Student: The target is a DUF4314 domain-containing protein from an uncultured Granulicatella species, with this sequence: MKFLSREIVEEIRKRYPKGSRVALVFMDDTQAPPVGTLGTILGVDDIGSLMVEWDNGSHLNVIYGEDKVRIVHYNKTIQFQFEEVRTTGLVNMLDYTGVQRIAMILGYSELVEFIKNYRKEYFDLLGK

The binder is a nanobody, numbered sequentially along its chain, and starts as: EVQLVESGGGLVQAGGSLRLSCVASGITGTILFRAWYRQPPGNERDWVATIVRSREYYADSVKGRFTVSRDNAKNTLYLQMNSLEPEDTATYYCWDVRRNIWGQGTLVTVSS

Structure prediction before any mutation:
């Protein structure tokens, strides 16, 4: 077997387009970021590795079939908007429809759309 | 800072053998994911072999003739090249897949 076929590498490129956000699940390396660290996909190399700019400053590649990441649908903008709504004290953050209403009033359309499409991830963000 | 240094290249007659080494420094641990690439004169860099933890992968053109191995205590990756052919003439590079760093290369010349 070639390390990875060209077809598999192209599938990986489609799954992880440049700018995608991921969370680290597993990486067996003494220099690995902590599990849960978020990063931004810079690209996918010719052997299917994910090139990542991790939020902690690391640039370690994610090796297909060995490491594990999870795609996340919130970014730094959504995280900022979430904290701005929390800081208002106007809503119980468990009341996600209430959070959407406050976000709409503040013009935080990214957070509104995120909660609409990715409710489970909203509760993951809240538990942080 | 992790650095890779290749050695063991040289001039050899067709049918001969060479053993290349790639020593890693600047890290306290085993580098589990390294590869050998080669660049023939005037051509692009071609994949030769990869070691992923305990698994070995080879390009079709070198299968059965080349063997990759690792000495974890010395943090060294090896490439044993047997039955060398003039088409194997190239600069051979070691690559740390995780860190996307390359060594400076070692030249292998196979004469007929």
């Amino acid at each position: 077997m070639k390390f990875l076929s060209r077809e598999i590498v192209e599938e990986i490129r489609k799954r992880y387009p440049k700018g995608s956000r991921v969370a680290l699940v597993f990486m067996d390396d003494t220099q690995a970021p902590p599990v849960g660290t978020l990063g931004t996909i810079l690209g996918v190399d010719d052997i299917g590795s994910l090139m990542v700019e991790w939020d902690n400053g690391s640039h370690l590649n994610v090796i297909y079939g060995e490491d594990k990441v999870r795609i996340v649908h919130y970014n730094k903008t959504i995280q900022f908007q979430f904290e701005e709504v929390r800081t208002t004290g106007l809503v119980n953050m468990l009341d996600y429809t209430g959070v959407q209403r406050i976000a709409m009033i503040l013009g935080y359309s990214e957070l509104v759309e995120f909660i609409k499409n990715y409710r489970k991830e909203y509760f993951d963000l809240l538990g942080k | 800072e992790v650095q890779l240094v290749e050695s063991g290249g040289g001039l050899v007659q067709a049918g001969g053998s060479l053993r290349l080494s790639c020593v890693a420094s600047g890290i306290t641990g085993t580098i589990l994911f390294r590869a050998w690439y080669r660049q023939p004169p005037g051509n692009e860099r071609d994949w030769v072999a990869t070691i992923v933890r305990s698994r070995e992968y080879y390009a079709d053109s070198v299968k059965g003739r080349f063997t990759v191995s690792r000495d974890n205590a010395k943090n060294t990756l090896y490439l044993q090249m047997n039955s060398l052919e003039p088409e194997d003439t190239a600069t051979y590079y070691c690559w740390d897949v995780r860190r996307n760093i390359w060594g400076q290369g070692t030249l292998v010349t196979v004469s007929s």

How does it sit?

Tutor: Its CDR3 lies against target I47 and L60 through I63, with binder R98 and R99 reaching an acidic patch around target D29. CDR1 and CDR2 meet target E66, while CDR2 and the framework touch the target's N-terminus. All structures and outcomes here come from computation rather than experiment.

Student: The first variant changes I to V at position 27, W to F at 95, R to F at 98 and R to G at 99. What happens?

Tutor: Binder I27 grazes target T30 and Q31, W95 rests on target I47, and both arginines form salt bridges with target D29. Predicted affinity decreases sharply, and no reliable pose emerges. Losing the charge pairs is a plausible cause, though the mutations aren't separated.

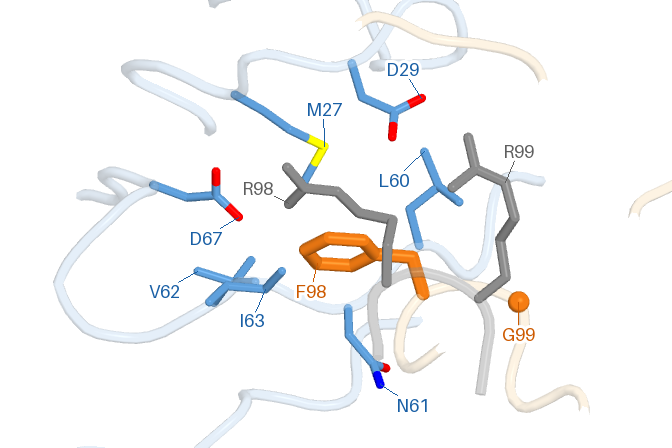
R to F at 98 and R to G at 99, overlaid on the earlier pose near target D29 and D67, with old side chains gray, new ones orange and target residues blue. Only one of the repeated predictions is pictured each time, with dashes for its possible hydrogen bonds; the discussion ignores those that don't recur across predictions.

Student: What about V to I at position 97?

Tutor: Binder V97 sits against target I47 and I63 and hydrogen-bonds to target N61 through the backbone. The mutation is computed to be favorable, so this becomes the parent sequence. Those contacts persist, and binder W47 picks up target M1. The extra carbon probably fills the hydrophobic space better.

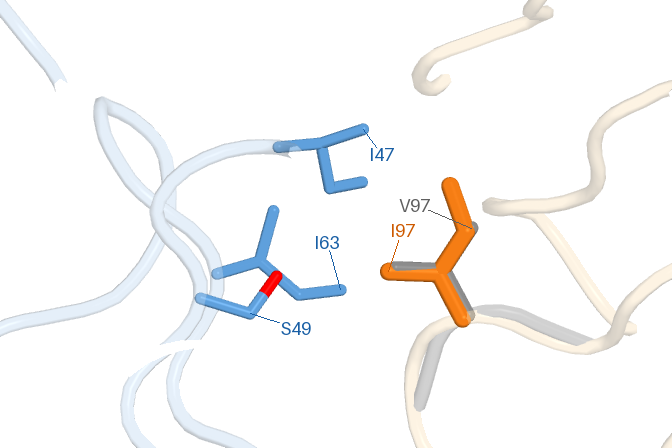
V to I at 97, beside target I47 and I63.

Student: And I to M at 27, Y to R at 57, W to F at 95 and R to Y at 99?

Tutor: The originals touch target Q31, F3, I47 and D29, respectively. This variant scores far below the parent. Binder Y99 keeps target L60 but loses the salt bridge and the Q31 hydrogen bond, while F95 leaves target I47. Either loss could contribute.

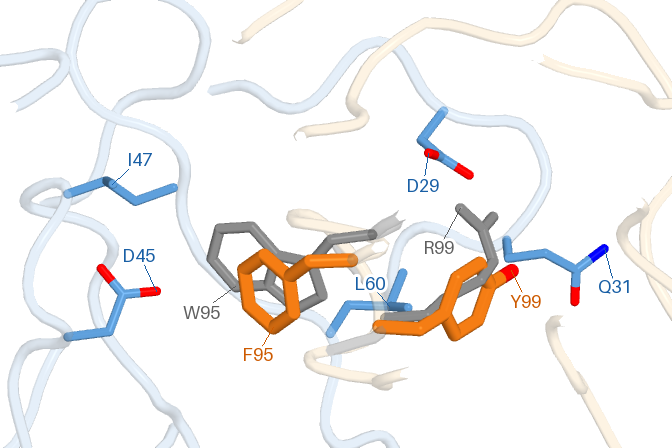
R to Y at 99 and W to F at 95, near target D29 and I47.

Student: Suppose we change V to R at 52?

Tutor: Binder V52 leans on target E66. The variant ranks level with the parent, which stays. The arginine reaches target F3, the Y64 backbone and the charge of E66, but the cost of ordering a flexible side chain may offset that.

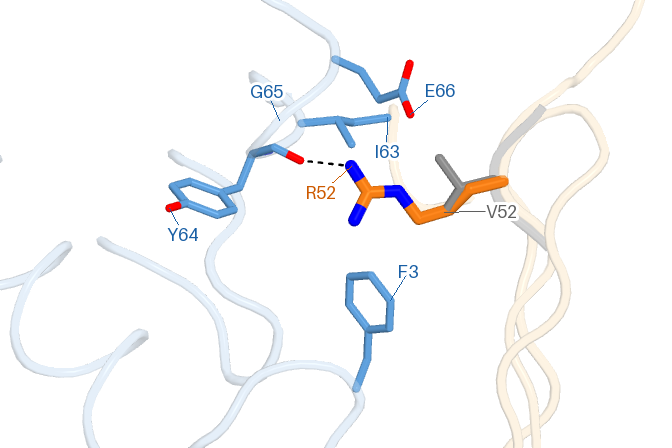
V to R at 52, near target F3, Y64 and E66.

Student: How does N to K at 100 fare?

Tutor: Binder N100 only brushes target N61. The modelled interaction gets weaker. Lysine lies against target M51 and N61, so the added contact doesn't explain the decline.

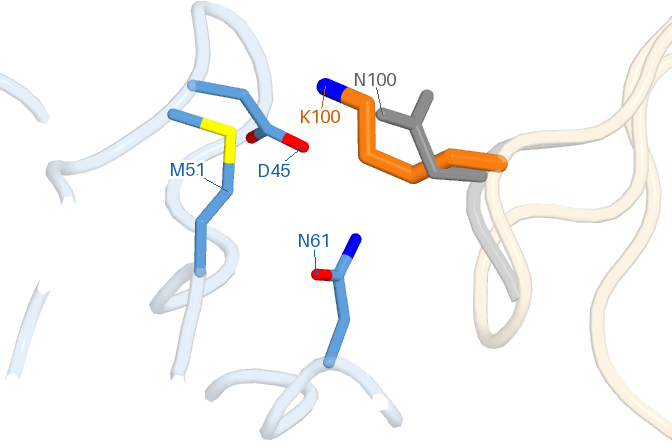
N to K at 100, near target M51 and N61.

Student: And Y to F at 57?

Tutor: Binder Y57 rests against target F3. Predicted affinity is essentially unchanged. Phenylalanine keeps that contact, suggesting the hydroxyl is dispensable.

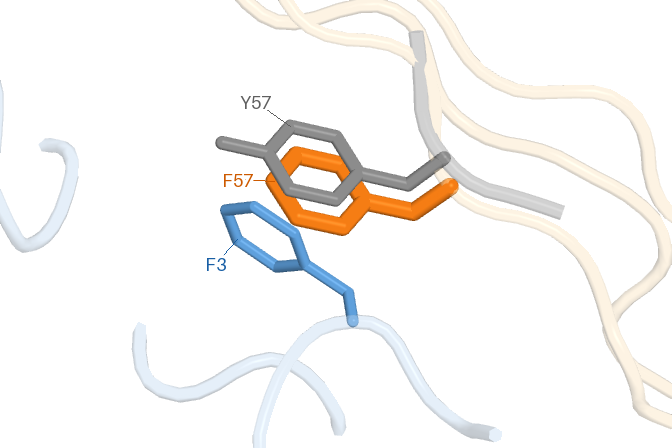
Y to F at 57, beside target F3.

Student: What of I to L at 31, F to I at 33, V to I at 52 and E to T at 56?

Tutor: Binder F33 covers target I63 and E66, V52 meets E66, and the others have no steady partner. The variant scores about the same. Binder I33 keeps the packing and I52 adds target F3, but R98 loses hydrogen bonds to the target backbone, perhaps cancelling any gain.

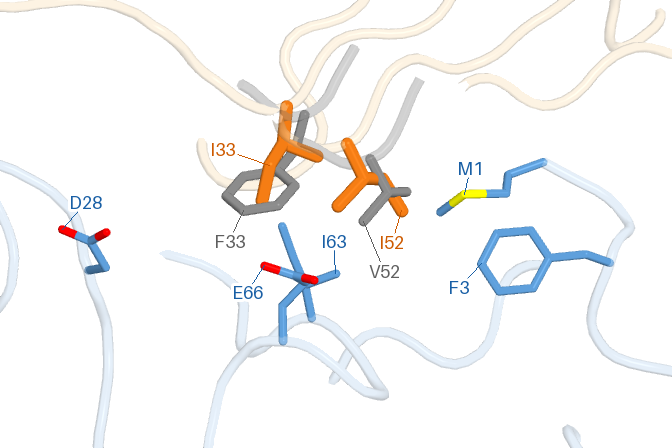
F to I at 33 and V to I at 52, near target F3, I63 and E66.

Student: Next, G to D at 29, F to M at 33, T to N at 50 and I back to V at 97?

Tutor: Binder G29 grazes target T30, F33 meets target I63 and E66, T50 touches target F3, and I97 contacts target I47 and I63. The ranking holds steady. Valine loses that packing, but binder M33 reaches both isoleucines and may compensate. The new aspartate hydrogen-bonds to target T30, though close to the like charge of target D29.

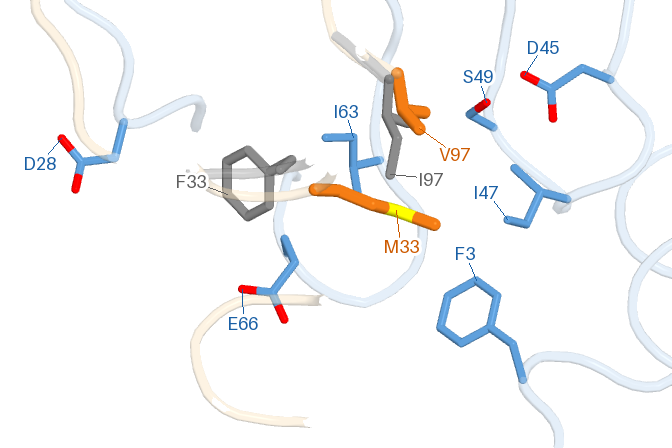
I to V at 97 and F to M at 33, near target I47 and I63.

Student: What does R to D at 98 do?

Tutor: Binder R98 pairs with target D29 and D67, lies along target M27, L60 and I63, and hydrogen-bonds to the target backbone. The mutation is computed to be strongly unfavorable, with no dependable pose. The acidic patch would presumably repel aspartate.

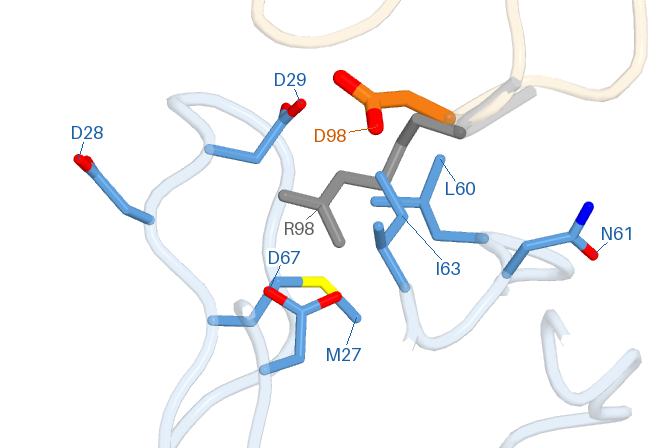
R to D at 98, overlaid on the earlier pose near target D29 and D67.

Student: And I to Q at 27, F to N at 33, R to K at 53 and N to Y at 100?

Tutor: Binder I27 touches target Q31, F33 covers target I63 and E66, R53 bridges target D28 and E66, and N100 skims target N61. This ranks lower. Binder Y100 finds target M51, but Q27 loses its contact, N33 leaves target E66, and K53 keeps a salt bridge only to target D28. The looser hold on E66 may matter.

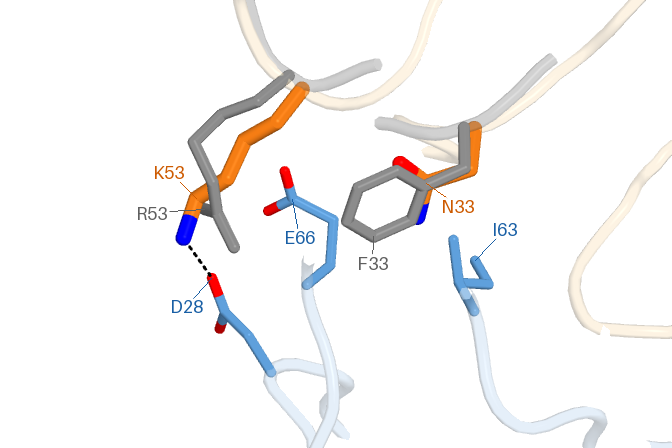
R to K at 53 and F to N at 33, near target D28, I63 and E66.

Student: How about F to Y at 33, V to R at 52, S to D at 54 and E to P at 56?

Tutor: Binder F33 and V52 both meet target E66, F33 also covers target I63, and the others lack steady contacts. Predicted affinity increases, making this the parent sequence. Binder Y33 keeps its packing and adds a hydrogen bond to target E66, while R52 reaches target F3 and the Y64 backbone. Since R52 alone was neutral, the hydroxyl is an appealing explanation, but D54 or P56 could help by shaping the loop.

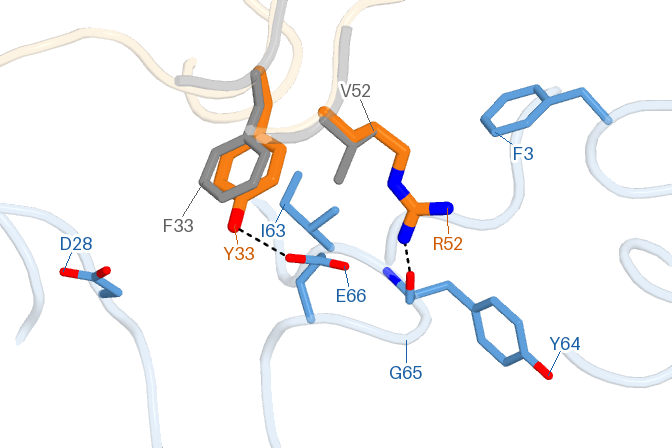
V to R at 52 and F to Y at 33, near target F3, Y64 and E66.

Student: Then I to Y at 27, T to E at 50, R to F at 52 and Y to F at 57?

Tutor: Binder I27 touches target Q31, the others touch target F3, and R52 also bonds to the target's Y64 backbone. The variant ranks alongside the parent. Binder Y27 and E50 add hydrogen bonds and F52 reaches target I47 and I63, but binder R55 loses its salt bridge to target E66. Gains and losses seem to balance.

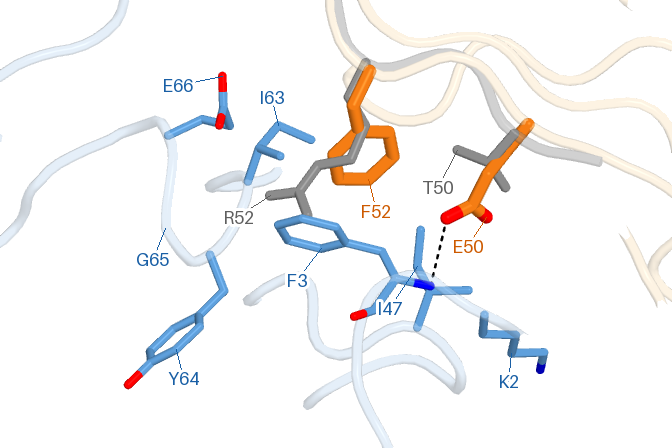
R to F at 52 and T to E at 50, near target F3, I47 and I63.

Student: What about G to S at 26, Y to N at 33, R to V at 99 and N to S at 100?

Tutor: Binder G26 has no steady partner, Y33 bonds to target E66, R99 pairs with target D29, and N100 grazes target N61. The modelled interaction gets much weaker, and the pose is uncertain. Losing Y33 and R99 together is the likeliest reason.

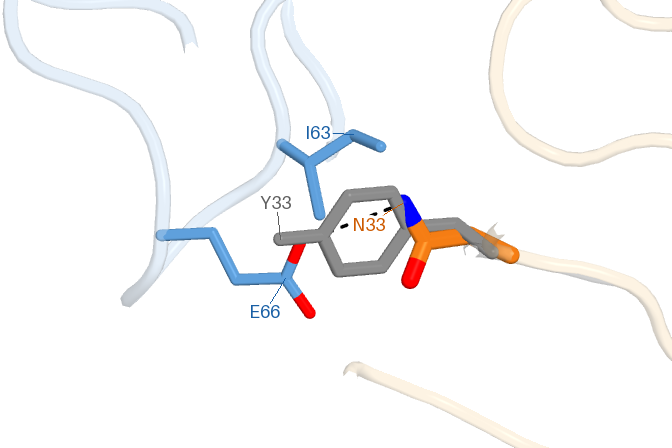
Y to N at 33, near target I63 and E66.

Student: And R to N at 98?

Tutor: Binder R98 still bridges target D29 and D67. The variant ranks far lower and has no convincing pose. Asparagine is neutral and short, so repulsion apparently isn't needed for a large drop.

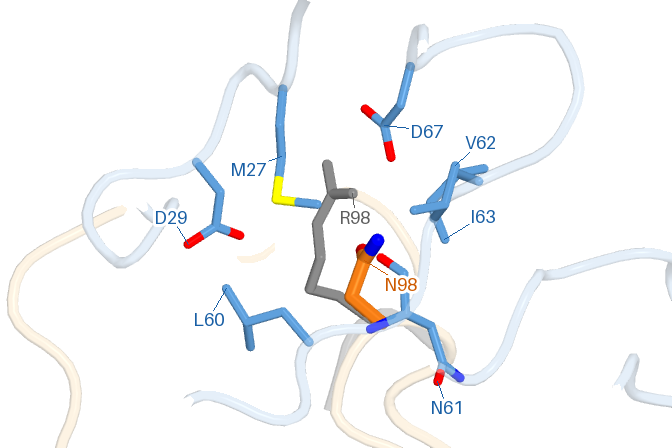
R to N at 98, overlaid on the earlier pose near target D29 and D67.

Student: What happens with I to F at 27?

Tutor: Binder I27 rests on target Q31. Predicted affinity stays about level. The ring makes the same contact, seemingly adding nothing.

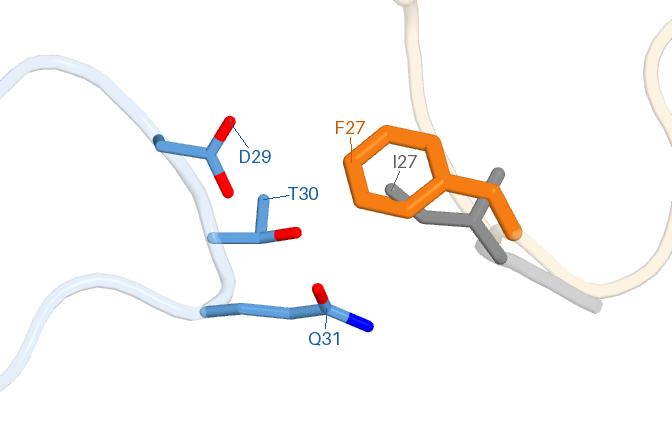
I to F at 27, beside target Q31.

Student: And R to A at 52?

Tutor: Binder R52 contacts target F3 and the Y64 backbone. This scores on a par with the parent. Alanine makes no steady contact and neighboring contacts shuffle, so the arginine appears inessential.

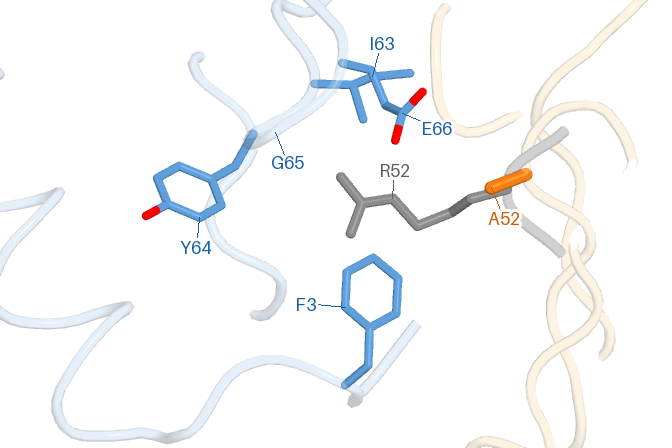
R to A at 52, near target F3 and Y64.

Student: How about I to F at 27, Y to R at 57, R to Y at 98 and N to D at 100?

Tutor: The originals meet target Q31, F3, the D29 and D67 pair, and N61, respectively. The combination is computed to be very unfavorable, without a trustworthy pose. Losing binder R98 could suffice, though the other mutations may contribute.

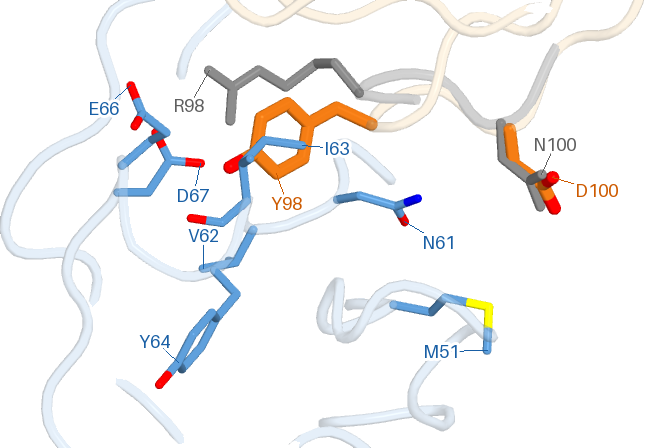
R to Y at 98 and N to D at 100, overlaid on the earlier pose near target N61 and D67.

Student: And R to M at 98?

Tutor: Besides its salt bridges, binder R98 lies along target M27 and L60. Predicted affinity decreases steeply, and no pose is well supported. Methionine offers a long nonpolar chain, so arginine's charged, hydrogen-bonding tip is probably what counts.

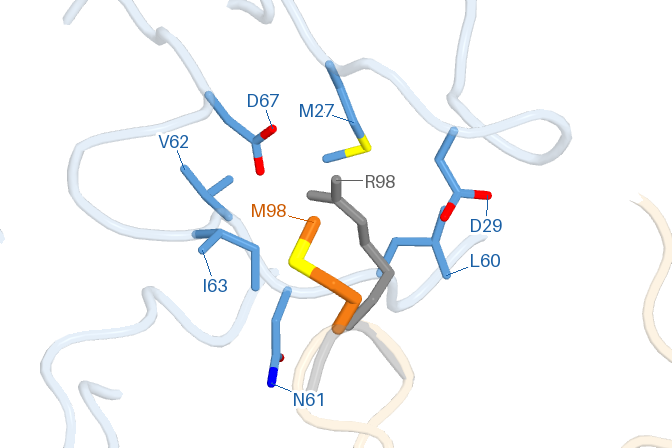
R to M at 98, overlaid on the earlier pose near target M27, D29, L60 and D67.

Student: What about G to H at 29?

Tutor: Binder G29 has no steady partner. The ranking barely moves, and the parent stays. Histidine just skims target T30 and Q31, probably too lightly to matter.

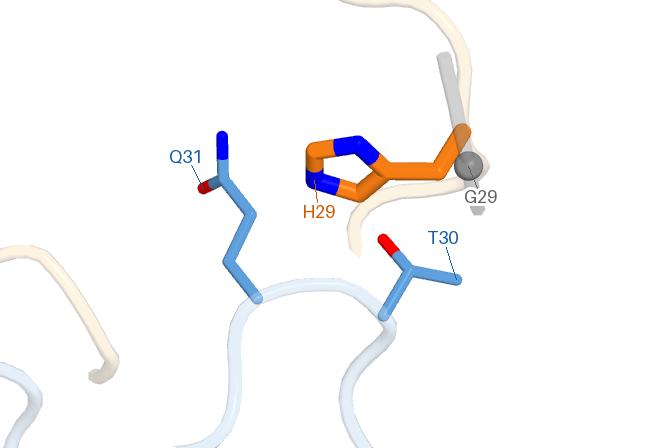
G to H at 29, near target T30 and Q31.

Student: Which design comes out best?

Tutor: The one carrying Y33, R52, D54, P56 and I97. It ranks far above the start, with moderate confidence in its predicted interface: EVQLVESGGGLVQAGGSLRLSCVASGITGTILYRAWYRQPPGNERDWVATIRRDRPYYADSVKGRFTVSRDNAKNTLYLQMNSLEPEDTATYYCWDIRRNIWGQGTLVTVSS

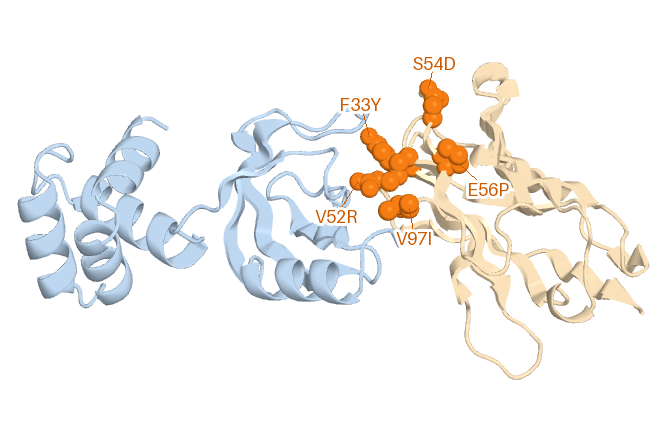
The final complex, with the target pale blue, the binder pale orange and mutated side chains as orange spheres.

Student: So what does this target want from a binder?

Tutor: The predictions most clearly favor arginine at binder position 98, facing target D29 and D67; acidic, neutral polar and hydrophobic replacements each rank far lower. They favor isoleucine at 97 against target I47 and I63. With less certainty, since these changed only in groups, they favor R99 by target D29, W95 on target I47, R53 between target D28 and E66, and tyrosine at 33 to pack on target I63 and hydrogen-bond to E66. Binder positions 27, 29 and 52 look tolerant, and 57 accepts either tyrosine or phenylalanine. The predictions argue against lysine at 100, probably asparagine at 33, and above all removing positive charge from the CDR3 residues facing the acidic patch.